# Shaping a nanobody against a Prunus S-protein homolog

The target is an S-protein homolog from Prunus, or possibly one domain of it.

Target sequence: MRGSTVLLLLVLGFIGQKSSCIDIFPGKKHFVRIVNQLEKEQLDYHCRSADDDLGLRSLLPNGEWEFGFRNDFLKTHWDCDFWYANYSAHFRAFDLDDDFLEKCGGAHCIWAAREDGISLFSITENEWYIELGWTENKPHF

Starting nanobody: EVQLVESGGGLVQTGDSLRLSCAASGSTFANMRSAWFRQAPGKQRELVARVNSDGRIYYADFAKVRFTISRDTAKQTVYLQMSSLRPEDTAVYYCAVYIGRDAYWGQGTQVTVSS

In silico complex, binder last:
């Protein structure tokens, strides 16, 4: 609490404490959601940005996982790798680009792994679109 | 049942143009949600261009300047006009149409660009 004055005070801050009394306007929040729509197979996946690495993760069929972030210049894109069985794919899951954001149709870019490829959901159209296919990997290197 | 037949592929020289066609049969589409993909040996199938249900068109970066997707709804046909072809455009080109959450694919047409 504090008085109506702050006087000035405060210039508030400075000192590291500007945070509690400060009016902060963070950037717009966005999300990437991964959905495993494979009929029987586990999906393994790994998403990274320039500064963040979310580690290897897995989803059983019908599983979903979502992460949120706020954009800045150094984190304007996320890339993901997906694998199941002998298949893999590498793709841009998020880009701070008007055309990319229109493909998602909202704050969430929702990606599904399916046997026929990796699809992006358009929120405004309520429709799925395949964006890329799988690469079939040779057994054991 | 929807059937798709691509045509128009072939062997061409660097710098040439080709027009690919994809004729749909087995149903009537007023506004086809449709796409062209390509796949070179050993690579993943990649989007070239698509038309969404709202009519918006998206191109892959390599295609934005040199390729044009279009449709003739009276003929139920989707086209890909390719210009300034390069050896790296060599691939099998597939057309796809979307019904619900499913995609239906043609057999593919080979495009080979020699230097």
């Amino acid at each position: 609490m504090r008085g109506s004055t702050v006087l000035l005070l405060l210039v508030l801050g400075f000192i590291g404490q500007k945070s509690s009394c400060i009016d902060i306007f963070p950037g717009k929040k966005h999300f990437v959601r991964i959905v495993n729509q494979l009929e029987k197979e586990q999906l393994d996946y790994h998403c990274r940005s320039a500064d963040d690495d979310l580690g290897l993760r897995s989803l059983l069929p019908n599983g979903e996982w979502e992460f949120g972030f706020r954009n800045d210049f150094l984190k304007t894109h996320w890339d993901c790798d997906f694998w199941y069985a002998n298949y893999s794919a590498h793709f841009r899951a998020f880009d701070l680009d008007d055309d990319f954001l229109e493909k998602c149709g909202g704050a969430h870019c929702i990606w599904a792994a399916r046997e026929d490829g990796i699809s992006l959901f358009s929120i405004t159209e309520n429709e799925w679109y395949i964006e890329l296919g799988w690469t079939e990997n040779k057994p054991h290197f | 049942e929807v059937q798709l037949v691509e045509s128009g592929g072939g062997l061409v020289q660097t710098g040439d143009s080709l027009r690919l066609s994809c004729a749909a049969s087995g149903s009537t589409f007023a506004n086809m949600r449709s796409a062209w993909f390509r796949q070179a040996p050993g690579k993943q199938r990649e989007l070239v261009a698509r038309v969404n249900s709202d009519g918006r068109i998206y191109y892959a970066d390599f295609a934005k300047v040199r390729f044009t997707i279009s449709r003739d709804t009276a003929k139920q046909t989707v086209y890909l006009q390719m210009s300034s072809l390069r050896p790296e455009d060599t691939a099998v080109y597939y057309c796809a149409v979307y019904i619900g959450r499913d995609a239906y694919w043609g057999q593919g047409t080979q495009v080979t660009v020699s230097s």

The site spans strands, helices and loops, including target residues Glu125 to Thr135 and Asp95 to Lys103. Numbering runs sequentially along each chain and follows no antibody scheme. All structures and binding outcomes here are computed, not measured.

Each mutant is compared with the parent sequence, the best design up to that point. A mutation is carried forward only where stated.

## CDR2 and CDR1 near target Glu125 and Glu127

How does the S53Y mutant compare with the parent sequence in affinity?

Prediction: It falls short. In CDR2, Ser53 hydrogen-bonds to target Glu125 and Tyr129 through both backbone and side chain. Tyrosine keeps only the backbone bonds, and binder Asp54 stops resting against Glu125. The larger residue seems to offer nothing in exchange.

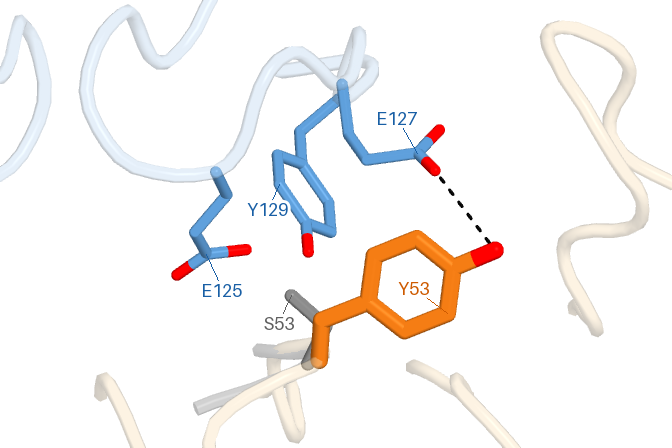
S53Y, with the old side chain gray, the new one orange, and target Glu125, Glu127 and Tyr129 blue. Throughout, dashed lines are the polar contacts of just the one model drawn; the discussion ignores those that don't recur across predictions.

Does D54L raise, lower or preserve binding?

Prediction: It raises binding. Asp54 in CDR2 holds a negative charge close to target Glu125. Leucine still lies against that glutamate but is neutral, which likely relieves repulsion. D54L joins the parent sequence.

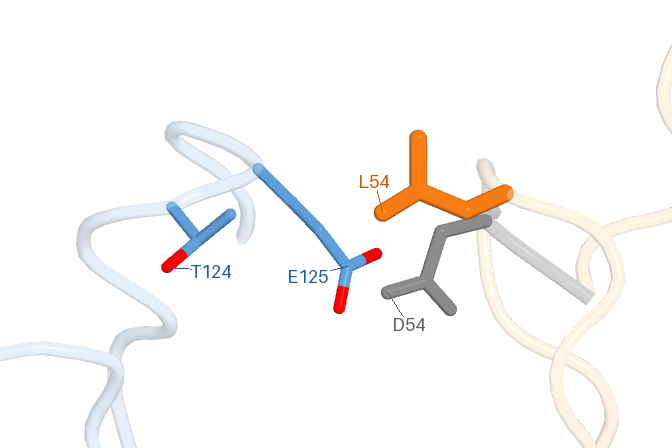
D54L beside target Thr124 and Glu125.

How does R33Y change affinity for the target?

Prediction: It lowers affinity sharply. Arg33 in CDR1 forms a salt bridge with target Glu127 and a hydrogen bond to the backbone of target Trp128. The mutant cannot be placed reliably on the target, so its contacts are unknown, but a neutral tyrosine cannot replace the charge pairing.

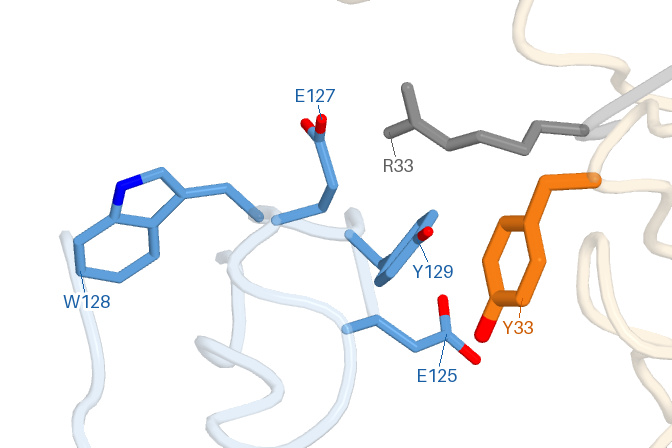
R33Y with target Glu125, Glu127, Trp128 and Tyr129.

How does N52S measure up to the parent sequence?

Prediction: It binds less well. Asn52 in CDR2 hydrogen-bonds to target Glu125 and fits against both it and Tyr129. The shorter serine keeps the bond but loses the packing, apparently a greater cost than a new contact between binder Phe37 and target Glu131 can repay.

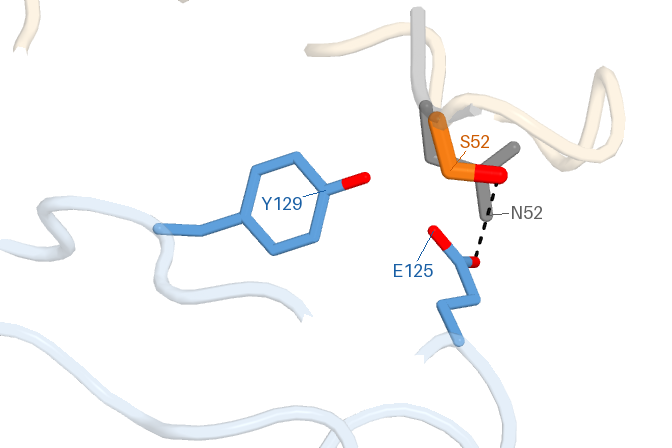
N52S beside target Glu125 and Tyr129.

## The flanks of CDR2

Does R50M strengthen, weaken or preserve binding?

Prediction: It weakens binding. Binder Arg50 lies against target Tyr129 and forms a salt bridge with Glu131. Methionine retains only the Tyr129 contact, suggesting that the charge matters. Binder Trp105 also loses touch with target Ile130.

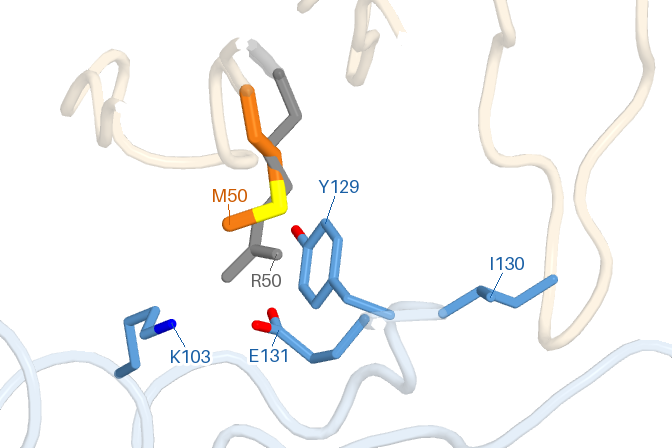
R50M with target Lys103, Tyr129, Ile130 and Glu131.

What does Y58I do to affinity?

Prediction: It lowers affinity. Binder Tyr58 rests against target Lys103, as does isoleucine, while binder Leu54 loses its contact with target Glu125. A flat aromatic ring may suit the long, charged lysine better than a branched aliphatic group does.

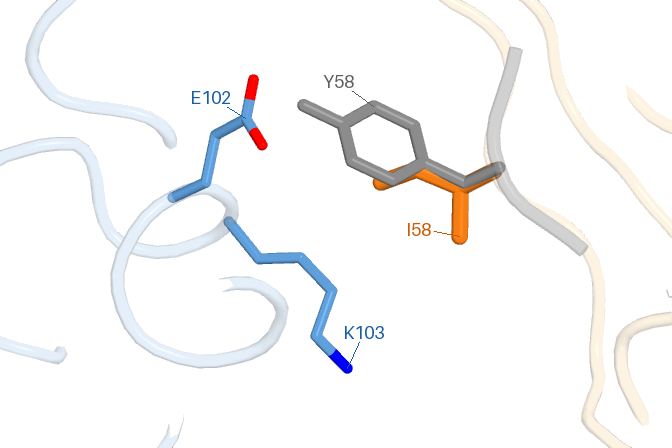
Y58I beside target Glu102 and Lys103.

## CDR3 and the target strands

How does the D102S mutant compare with the parent sequence?

Prediction: It binds better. Asp102 in CDR3 has no stable partner, whereas serine just grazes target Asp116. Binder Phe37 gains contact with target Glu131, and binder Arg101 with target Trp128. Removing a negative charge near Asp116 may let the loop settle closer. D102S is carried forward.

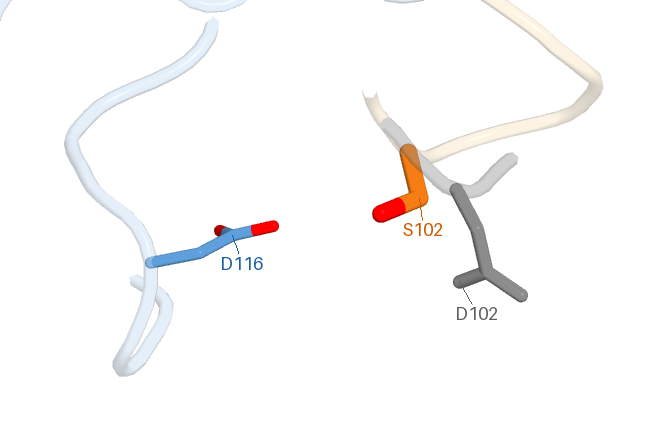
D102S near target Asp116.

Does Y98I raise, lower or preserve binding?

Prediction: It lowers binding greatly. Tyr98 in CDR3 lies across target Tyr129 and Ile130 and hydrogen-bonds to the Ile130 backbone. Isoleucine has neither ring nor hydroxyl. The mutant yields no trustworthy arrangement of the complex, so either loss could be responsible.

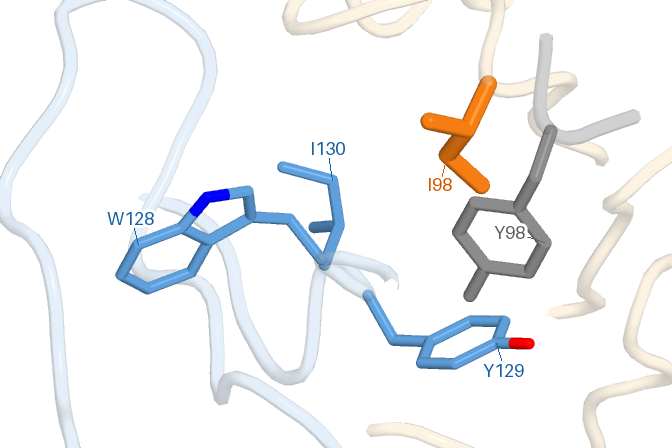
Y98I with target Trp128, Tyr129 and Ile130.

How does R101W affect affinity?

Prediction: It reduces affinity. Arg101 in CDR3 hydrogen-bonds to target Gln37, though it sits near the like charge of target Arg114. Tryptophan keeps the backbone bond to Arg114 and the contact with target Trp128, and trades Gln37 for a bond to the backbone of target Asn126. Since the charge clash also disappears, the contacts do not readily explain the decline.

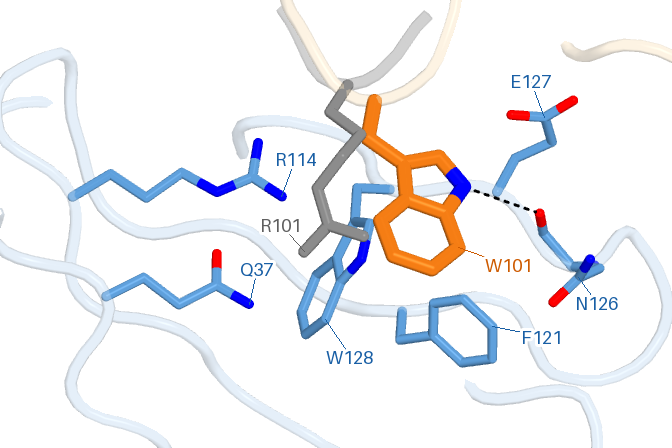
R101W among target Gln37, Arg114, Asn126 and Trp128.

## CDR2 and the target helices

How does Y58I compare with the parent sequence now that it includes D102S?

Prediction: It falls far short. Isoleucine again keeps the tyrosine's contact with target Lys103. In the binder framework, Gln44 shifts its hydrogen bond from the backbone of target His90 to that of Gly133, hinting that the nanobody sits differently.

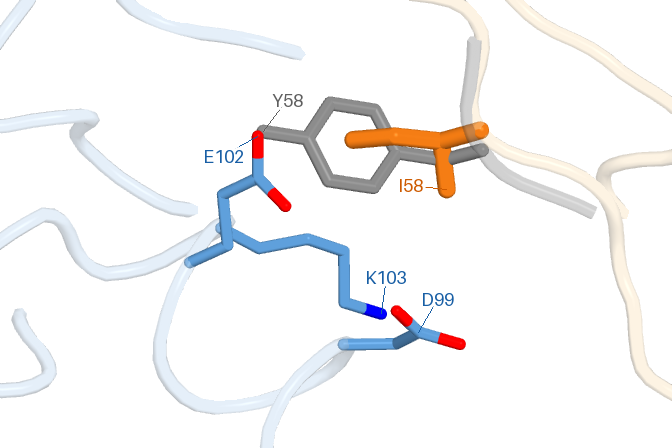
Y58I with target Asp99, Glu102 and Lys103.

Does S53G increase, decrease or maintain binding?

Prediction: It decreases binding steeply. Glycine keeps the backbone bonds to target Glu125 and Tyr129 but loses the serine side chain's bond to Glu125. Binder Arg101 also leaves target Trp128. Added flexibility in CDR2 may compound the uncompensated loss of a bond.

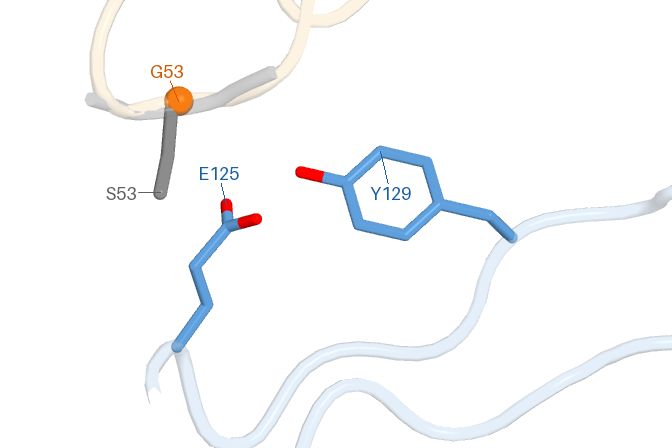
S53G beside target Glu125 and Tyr129.

How does Y58Q change affinity?

Prediction: It lowers affinity greatly. Like tyrosine, glutamine reaches target Lys103, but binder Phe37, Arg56 and Arg101 lose contacts with target Glu131, Glu102 and Gln37, respectively. Binder Gln44 gains a bond to the backbone of target Gly133. Neither this polar replacement nor the aliphatic one matches tyrosine, which suggests its ring helps seat the binder.

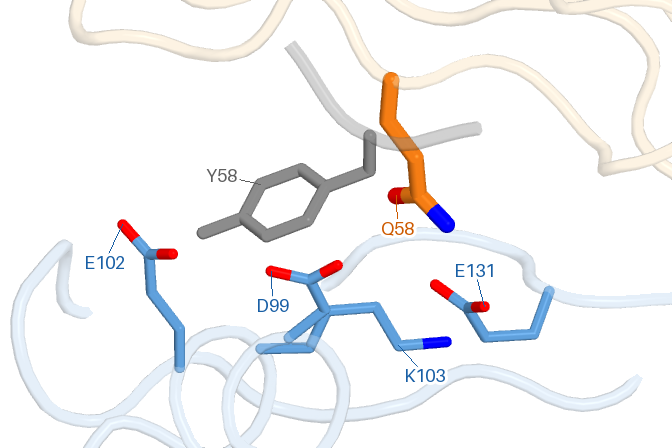
Y58Q with target Asp99, Glu102, Lys103 and Glu131.

## Along target Glu127 to Ile130

How does the A103Y mutant fare against the parent sequence?

Prediction: It binds far less well. Ala103 in CDR3 only brushes target Ile130. Tyrosine lies against target Tyr129 and Ile130 and bonds to the Ile130 backbone, but binder Tyr98 loses its own bond there. Binder Phe37 and Arg101 also let go of target Glu131 and Gln37. The new ring seems to compete for a place already filled.

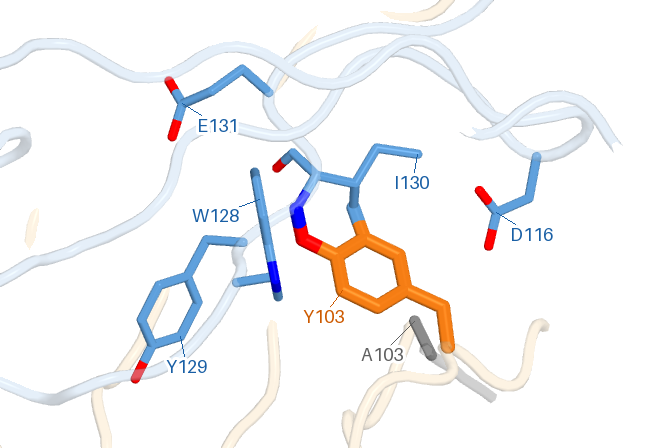
A103Y with target Asp116 and Trp128 through Glu131.

Does S53R raise, lower or preserve binding?

Prediction: It raises binding. Arginine gives up the serine's hydrogen bonds to target Glu125 and Tyr129 for a salt bridge with Glu127, a likely compensation that tyrosine and glycine lack. Binder Tyr58 and Ser102 gain hydrogen bonds to target Lys103 and Asp116, while binder Leu54 and Arg101 lose contacts with target Glu125 and Gln37. S53R enters the parent sequence.

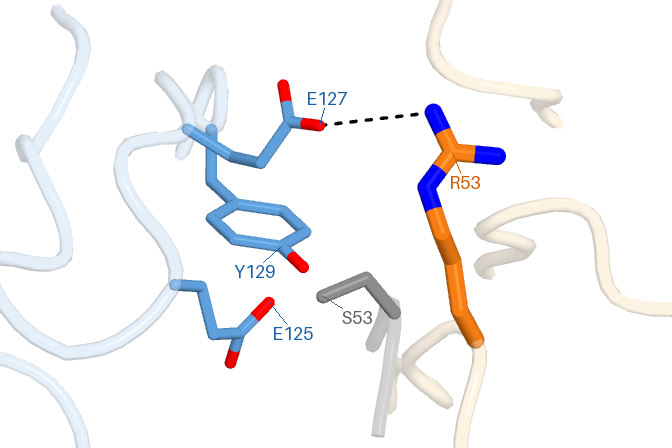
S53R beside target Glu125, Glu127 and Tyr129.

What does Y98F do to affinity?

Prediction: It lowers affinity sharply. Phenylalanine preserves the ring's contacts with target Tyr129 and Ile130 but cannot hydrogen-bond to the Ile130 backbone. Binder Ser102 loses its bond to target Asp116, though binder Arg101 regains target Gln37. Only a hydroxyl is removed, so its bond probably anchors CDR3.

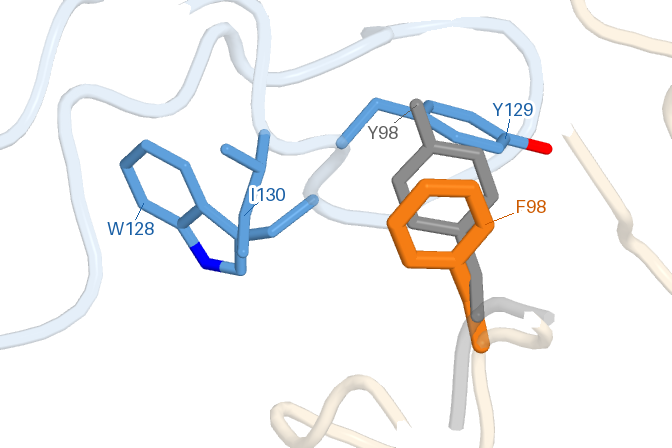
Y98F with target Trp128, Tyr129 and Ile130.

How does N52S compare with the parent sequence once binder Arg53 is its neighbor?

Prediction: It falls short. Asn52 bonds to and rests against target Glu125, while serine scarcely reaches Glu125 or Tyr129. Arg53 gains contacts with target Glu125 and Glu127, but binder Arg33 loses its packing against Glu127 and its bond to target Trp128. Binder Tyr58 also loses its bond to target Lys103. In both backgrounds, serine appears too short to replace asparagine.

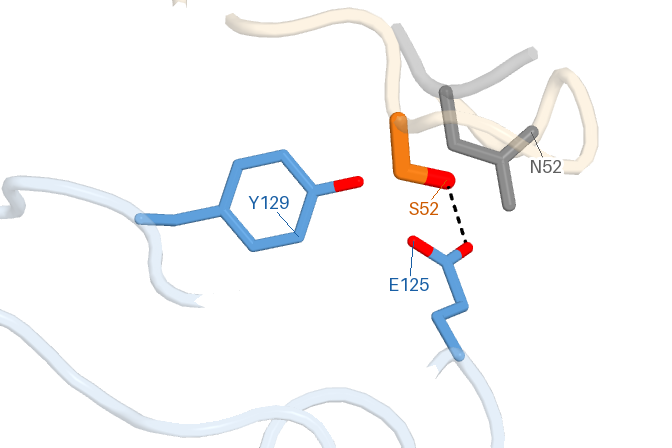
N52S near target Glu125 and Tyr129.

## The whole interface

The best design combines S53R, D54L and D102S. It is predicted to bind far better than the starting nanobody, and its interface is modelled with confidence.

Final nanobody: EVQLVESGGGLVQTGDSLRLSCAASGSTFANMRSAWFRQAPGKQRELVARVNRLGRIYYADFAKVRFTISRDTAKQTVYLQMSSLRPEDTAVYYCAVYIGRSAYWGQGTQVTVSS

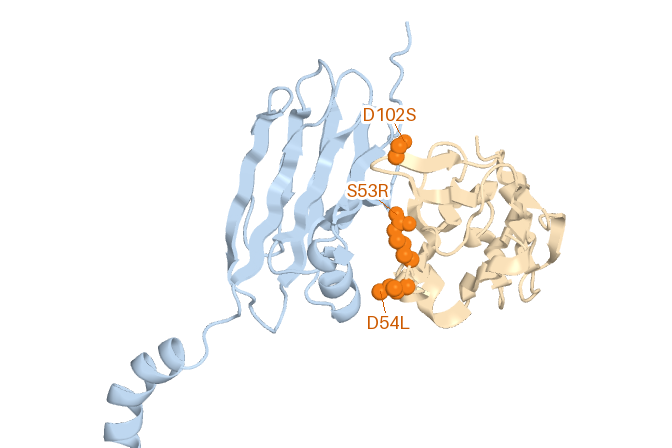
The final complex, with the target pale blue, the binder pale orange, and the S53R, D54L and D102S side chains as orange spheres.

The predictions favor positive charge facing the target's glutamates: binder Arg33 and Arg53 for Glu127, and binder Arg50 for Glu131. They favor neutral residues over aspartate at binder positions 54 and 102, where leucine and serine lie near target Glu125 and Asp116.

They also favor tyrosine at binder position 98, with its hydroxyl bonded to the target Ile130 backbone, and at position 58, against target Lys103. Binder Asn52 and Arg101 are each preferred to the one alternative tried.

The modelled results argue against removing those salt bridges, shortening Asn52, placing glycine or tyrosine at binder position 53, or crowding Tyr98 with another ring at binder position 103.